Student: The target is a peptidyl-prolyl cis-trans isomerase from Flavobacteriia.

Target sequence: MKLFKSILLVALASFLTSCSEQQARKPISHSSGSFMKESIDRNKKMNAQEKETIAKIIKKDTAHIYNISEKGFWYAYKTKSTANVFPVKGDVVSFDYEVTDLYGNSIYTAAELKTQTYHVDKQNIMNGLRNGIKLMHKGDKVKFIFPSQSAYGYHGDDKKIGTNQPIICIVTLNDIKTVTPE

Starting minibinder: SEEKLKEAFENFAKVALNSEGGEEFLEKVVEAEDVDEIKKAYEEYVDEDDIDNNEKFEEFFEELEQ

Folding the sequences together gives this model.
Amino acid sequence: MKLFKSILLVALASFLTSCSEQQARKPISHSSGSFMKESIDRNKKMNAQEKETIAKIIKKDTAHIYNISEKGFWYAYKTKSTANVFPVKGDVVSFDYEVTDLYGNSIYTAAELKTQTYHVDKQNIMNGLRNGIKLMHKGDKVKFIFPSQSAYGYHGDDKKIGTNQPIICIVTLNDIKTVTPE
Amino acid sequence: SEEKLKEAFENFAKVALNSEGGEEFLEKVVEAEDVDEIKKAYEEYVDEDDIDNNEKFEEFFEELEQ
Repeated sequence: MKLFKSILLVALASFLTSCSEQQARKPISHSSGSFMKESIDRNKKMNAQEKETIAKIIKKDTAHIYNISEKGFWYAYKTKSTANVFPVKGDVVSFDYEVTDLYGNSIYTAAELKTQTYHVDKQNIMNGLRNGIKLMHKGDKVKFIFPSQSAYGYHGDDKKIGTNQPIICIVTLNDIKTVTPE
Repeated sequence: SEEKLKEAFENFAKVALNSEGGEEFLEKVVEAEDVDEIKKAYEEYVDEDDIDNNEKFEEFFEELEQ
């Protein structure tokens, strides 16, 4: 009977420990759920208003032909090279860019930003640029219109780009260094 | 933690709405009864290559667990 009592005590302790771990899950309060719903609804409304503003800007820009990315931004080729290779994950690209607001006011010049070296999908950059660079060939110059959700979102960049600010980036892709694993 | 949670969720919700399946995931977050439901739903939604989205989710989830 000693073994049965010892097994029962060990089983009881294991059960209590398991119950404590399984019961330690944190509930979500009603106030947190309500805030989150309000945040989602506000962001959807802001996104719709930004899209409407961008549509008006595109309609007025008759000098360019705009494409819609499946990633939720607009782009137009200012210069389209004869190259036919796109950057892929693991490649190293060199690019220059400048940033304006939607009305053409300069935020960052290309001189301020200097030539960027970027490891595709191996380095964190603004999501708009991450996805936009994949649409470019070496020698392309592309005007991107990024809604704030593809740019710096609510936080901004802690410098010149503020909260929920859509931006225009003019990007020149200088070079693609393909890394071929052996 | 309450102001940090609101900020972290706002940052995450913004990028998640621009992602594939993000609106549906955010609806699951709003309807979740505990943090484990959110974690399980995120495992189905996650895109390992979307570094910014993943970092913002981790920041949000850490604040939510506090």

Tutor: Every structure and binding outcome here is computed, not measured.

Student: Binder Phe9 packs against target Phe35, Met36, Ser39 and Ile40, while binder Asp49 contacts target Lys89 and Arg130. Would F9Y with D49L hurt the grip?

Tutor: Yes, predicted binding weakens greatly, leaving no reliable pose. Tyrosine's hydroxyl may suit that greasy patch poorly, and leucine cannot keep the Lys89 salt bridge. Either could be responsible.

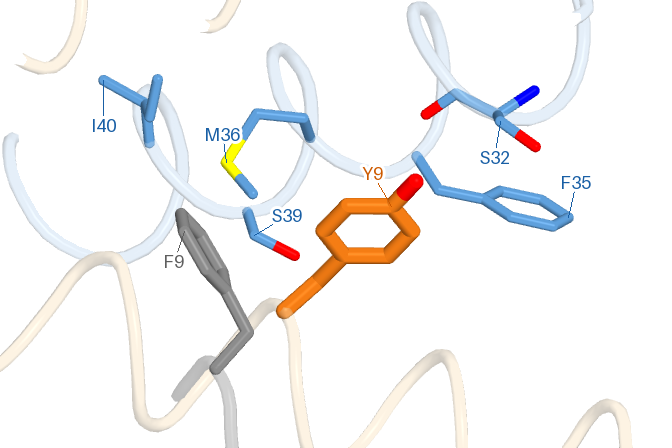
F9Y beside target Phe35, Met36, Ser39 and Ile40, with the old side chain gray, the new one orange and target residues blue. The close-ups each come from a single predicted structure, whose polar contacts are dashed; the text counts only contacts that most of the models share.

Student: Leu26 rests on target Ile40, and Val35 packs and bonds backbone to backbone with target Lys26. Would L26Y with V35M hold more firmly?

Tutor: No, far less firmly, the prediction says. No convincing pose emerges, perhaps because the larger side chains crowd the interface.

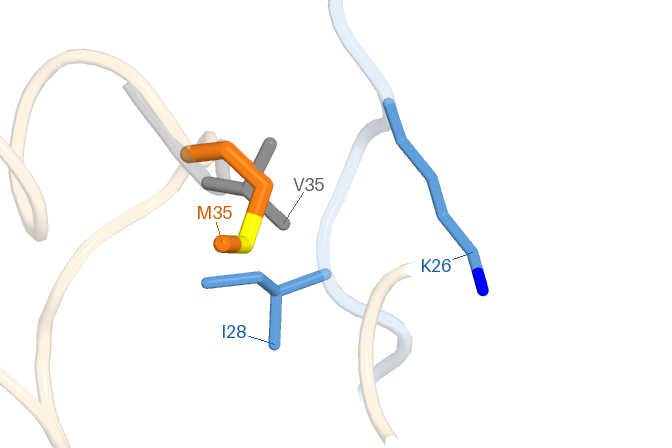
V35M laid onto the earlier pose, near target Lys26 and Ile28.

Student: Which way does affinity shift if L26Y comes with V29Y instead? Val29 only grazes target Met36.

Tutor: Sharply downward in the prediction, again without a dependable pose. The shared Tyr26 is a suspect, though it never appears alone.

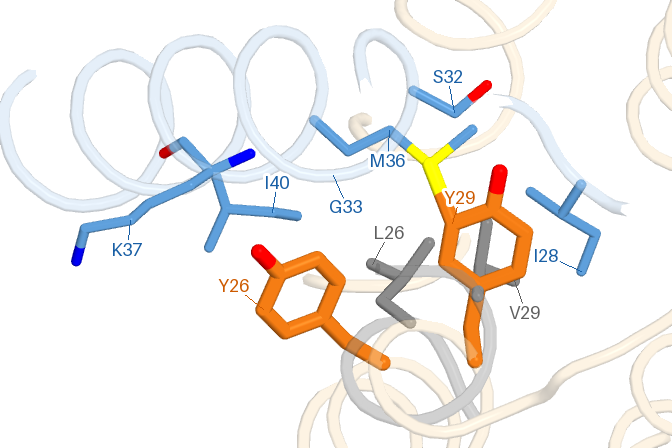
L26Y and V29Y near target Met36, Lys37 and Ile40.

Student: Asp36 forms a salt bridge with target Arg25, and Glu55 brushes target Asn124. True or false: D36E with E55T favors binding.

Tutor: False; predicted binding is about the same, so the starting design stays. Glu36 still packs on Arg25 without the bridge, and Thr55 makes no lasting contact. That bridge seems dispensable.

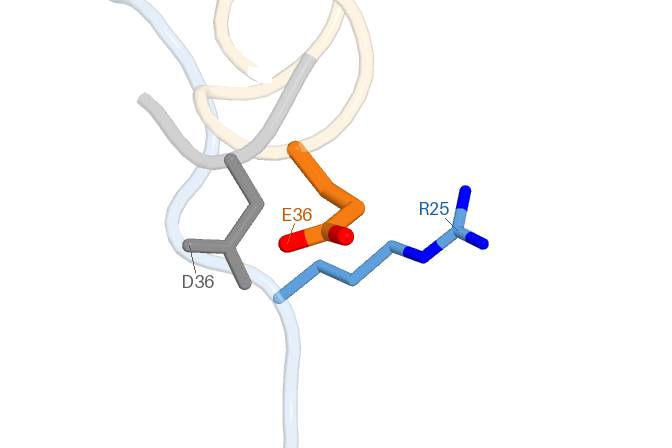
D36E beside target Arg25.

Student: Lys6 lies against target Phe35. Would K6R hurt, together with V35A beside target Lys26?

Tutor: No, predicted binding holds steady, and neither is kept. Arg6 still covers Phe35. Ala35 loses packing but retains the backbone bond, which probably matters more.

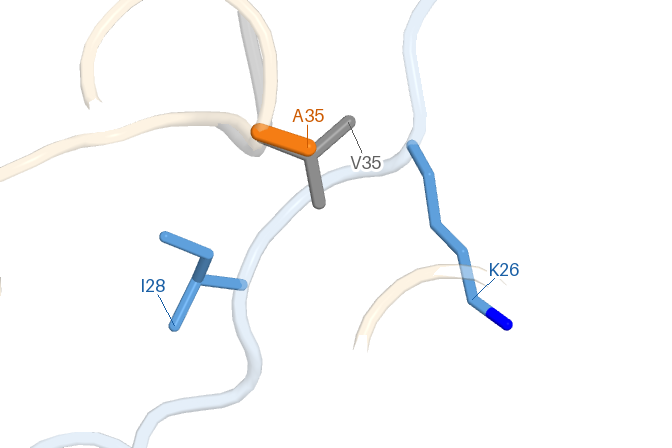
V35A near target Lys26 and Ile28.

Student: Glu23 pairs with target Lys44, as Asp49 does with target Lys89. Would E23A with D49N hold more tightly?

Tutor: No, less tightly in the model, and the pose becomes uncertain. Removing both negative charges plausibly costs attraction to those lysines.

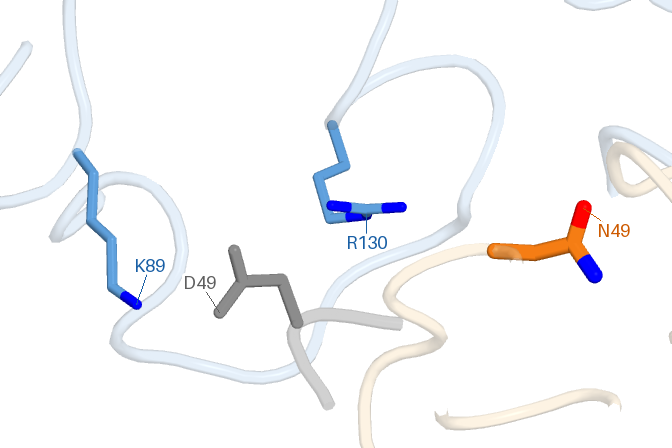
D49N laid onto the earlier pose, near target Lys89 and Arg130.

Student: Val30 packs on target Met36 and Lys37, and Glu65 skims target Lys26. Where do V30A and E65V send affinity?

Tutor: Neither way appreciably, by prediction, so both are dropped. Ala30 reaches the same partners and Val65 stays marginal. A small side chain apparently suffices at 30.

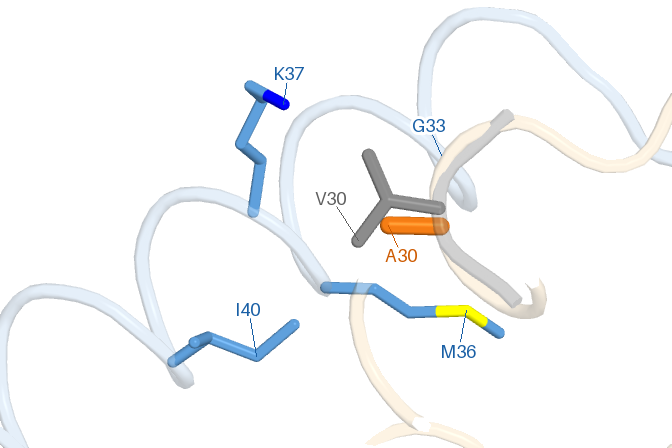
V30A near target Met36 and Lys37.

Student: Glu10 hydrogen-bonds to target Ser39 and Asn43, pairs with Arg42 and packs on Tyr154. True or false: E10R, with E55F near target Asn124, favors binding.

Tutor: False; predicted binding falls, with no trustworthy pose. Arg10 may repel Arg42, although Phe55 could contribute.

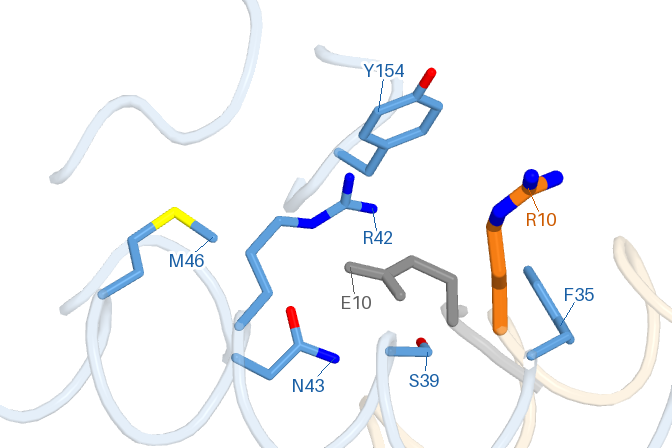
E10R near target Ser39, Arg42, Asn43 and Tyr154.

Student: Lys14 hydrogen-bonds to target Asn47 and Ser148 and packs on Gln149. Would K14Q weaken the hold?

Tutor: No, it improves predicted binding and gives us a new working design. Gln14 packs on target Gln149, Gly153 and Tyr154, and hydrogen-bonds to Asn164 and the Tyr154 backbone. Its neutral amide can both donate and accept hydrogen bonds, which likely suits this polar site. Binder Asp36 loses target Arg25, again suggesting that bridge is optional.

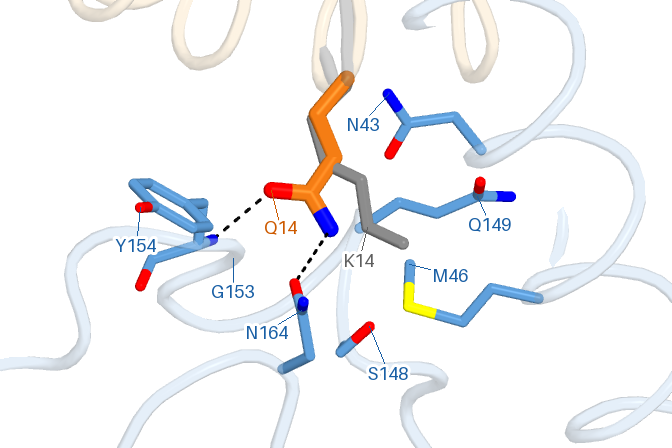
K14Q among target Gln149, Gly153, Tyr154 and Asn164.

Student: Asn18 hydrogen-bonds to target Gln149 and Ser150, while Asp52 hardly reaches target Asn124 and Asn127. Would N18Y with D52E grip more firmly?

Tutor: No, the modelled grip loosens. Glu52 bonds to Asn127, but Tyr18 trades its hydrogen bonds for packing on target Asn47, Pro147 and Gln149. Binder Gln14 also loses its bond to target Tyr154, so the ring may disturb its neighbors.

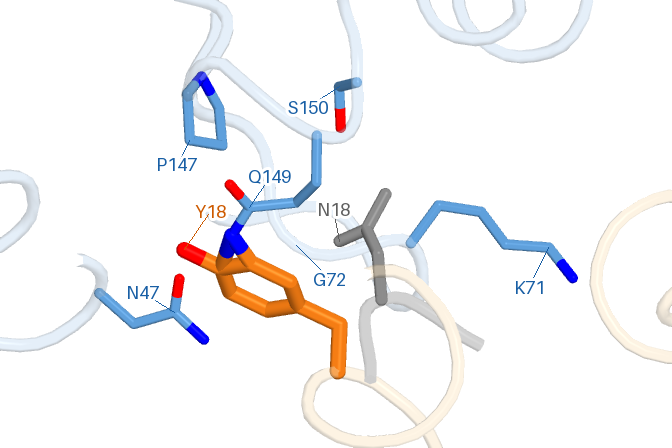
N18Y near target Asn47, Pro147, Gln149 and Ser150.

Student: Phe9 still covers the target's Phe35 patch, and Glu55 now hydrogen-bonds to target Asn124. Which direction for F9D with E55H?

Tutor: Steeply downward, as computed. Asp9 bonds to target Ser39 and touches Phe35 and Met36, but loses Ile40, while His55 only grazes Asn124. Putting a charge on a hydrophobic patch is the likelier cost.

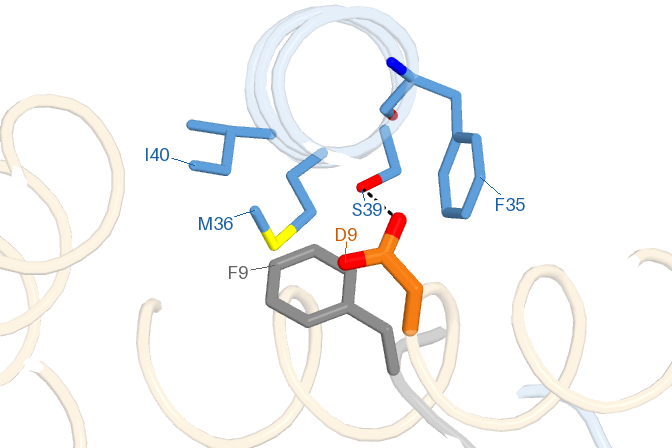
F9D near target Phe35, Met36, Ser39 and Ile40.

Student: Glu33 bonds backbone to backbone with target Ile28, and Ile51 packs on target Lys122, Gln123 and Asn124. True or false: E33K with I51E helps.

Tutor: False; the pair is predicted to disfavor binding. Lys33 keeps the backbone bond, but Glu51 has no stable contact, and binder Asp49 loses target Lys89. That points toward the missing isoleucine.

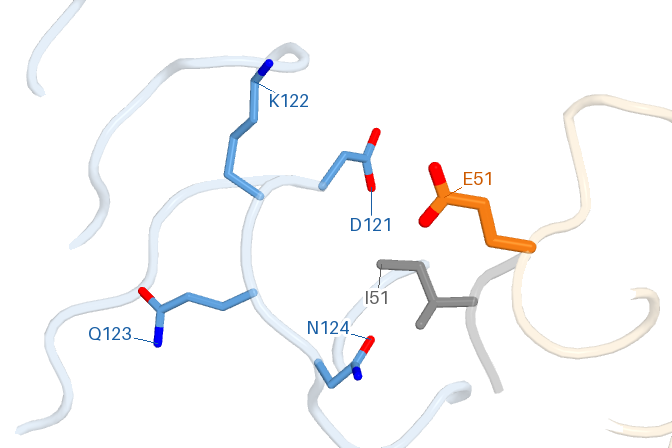
I51E near target Lys122, Gln123 and Asn124.

Student: Would E10D, shortening the partner of target Arg42, hurt alongside D52R at the fringe of target Asn127?

Tutor: No, predicted binding improves, and both enter the working design. Asp10 keeps its bonds to target Ser39, Arg42 and Asn43 while giving up Tyr154. Arg52 packs on Asn127, perhaps thanks to its reach. The credit cannot be divided.

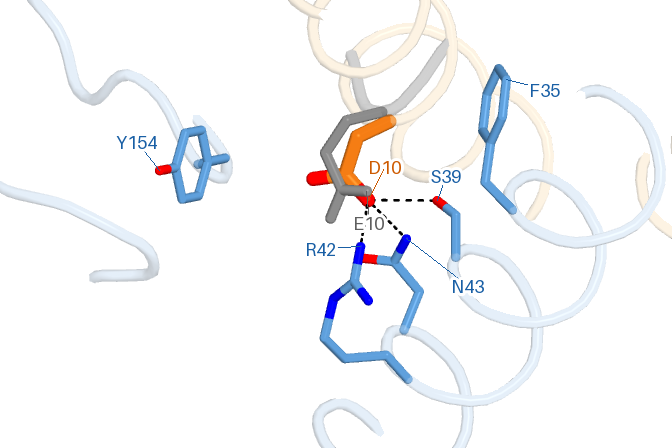
E10D near target Ser39, Arg42, Asn43 and Tyr154.

Student: Ser19, in a binder loop, has no regular target contact. Would S19R tighten the hold?

Tutor: No, the predicted hold weakens. Arg19 finds no partner either. Binder Glu20 nears the like-charged target Glu70, and binder Arg52 moves from target Asn127 to Asn124, so the effect may be indirect.

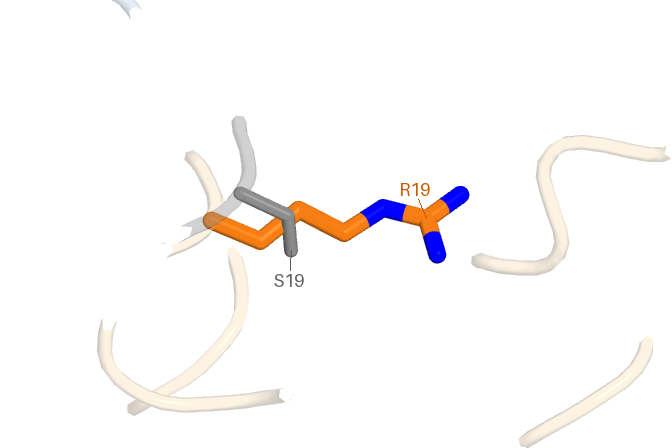
S19R, with no target residue close enough to draw.

Student: Asn18 now packs on target Gln149 and bonds to Ser150. Which way does N18Y alone move affinity?

Tutor: Far downward, in the prediction. Tyr18 packs on target Asn47, Gly72, Pro147 and Gln149, but the Ser150 bond disappears, as does binder Gln14's bond to target Asn164. Extra packing seems a poor substitute for this polar network.

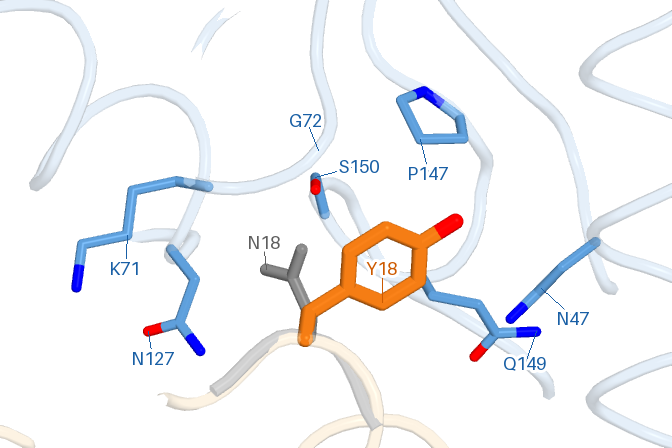
N18Y near target Asn47, Gly72, Pro147, Gln149 and Ser150.

Student: Ala32 only brushes target Ile28. True or false: A32S favors binding.

Tutor: False; computed binding declines. Ser32 brushes Ile28 just as lightly. Binder Glu20 again approaches target Glu70, but the contacts offer no clear explanation.

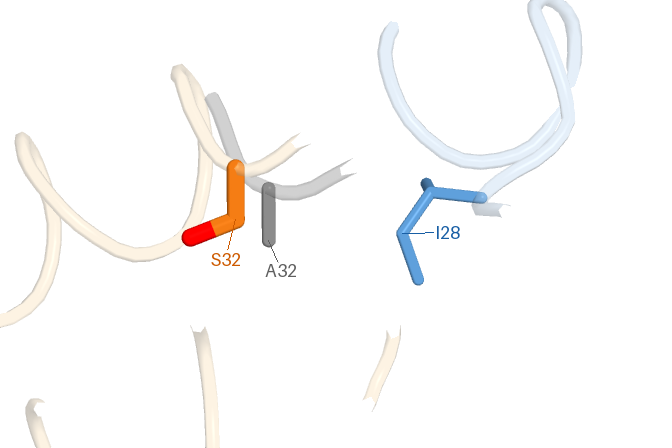
A32S beside target Ile28.

Student: Asp10 bonds to target Ser39, Arg42 and Asn43, and Phe61 has no consistent target contact. Would D10H with F61W hurt?

Tutor: No, predicted binding improves, and both are kept. His10 hydrogen-bonds to Ser39 and Arg42 and packs on target Tyr154, so a negative charge appears unnecessary here. Binder Gln14 gains target Asn43, though binder Glu7 and Asn11 lose target His155. Trp61 makes no steady contact, but might help within the binder, so neither mutation gets sole credit.

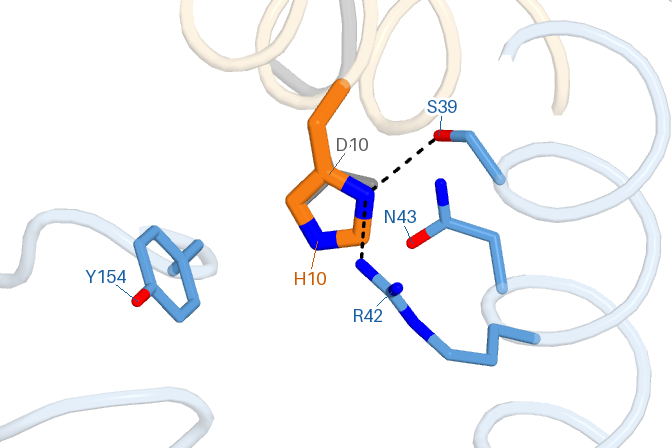
D10H near target Ser39, Arg42, Asn43 and Tyr154.

Student: Which design is best overall?

Tutor: This last one, which differs from the start by E10H, K14Q, D52R and F61W. It is predicted to bind far better, with a confidently modelled interface.

Final sequence: SEEKLKEAFHNFAQVALNSEGGEEFLEKVVEAEDVDEIKKAYEEYVDEDDIRNNEKFEEFWEELEQ

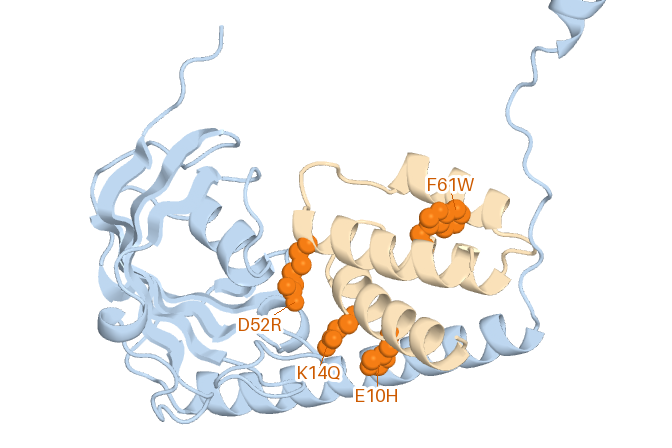
The final complex, with the target pale blue, the binder pale orange and side chains that differ from the start as orange spheres.

Student: So what does this target want from a binder?

Tutor: The predictions favor hydrophobic cover for the target helix bearing Phe35, Met36 and Ile40, supplied by binder Phe9 and Leu26, with alanine or valine at 30. Beside it they favor polar partners: histidine at 10 for target Ser39 and Arg42, glutamine at 14 for Tyr154 and Asn164, and asparagine at 18 for Ser150.

They also favor keeping binder Glu23 and Asp49 acidic opposite target Lys44 and Lys89, and Ile51 against target residues 122 to 124, with Arg52 on Asn127 nearby. Binder positions 33 and 35 hold target Ile28 and Lys26 through backbone bonds, which survive some side-chain changes.

They most clearly disfavor tyrosine at 18, and also arginine at 19 and serine at 32. Tyrosine at 9 or 26, an acid at 9 or 51, and arginine at 10 look best avoided too, though that evidence comes only from paired mutations.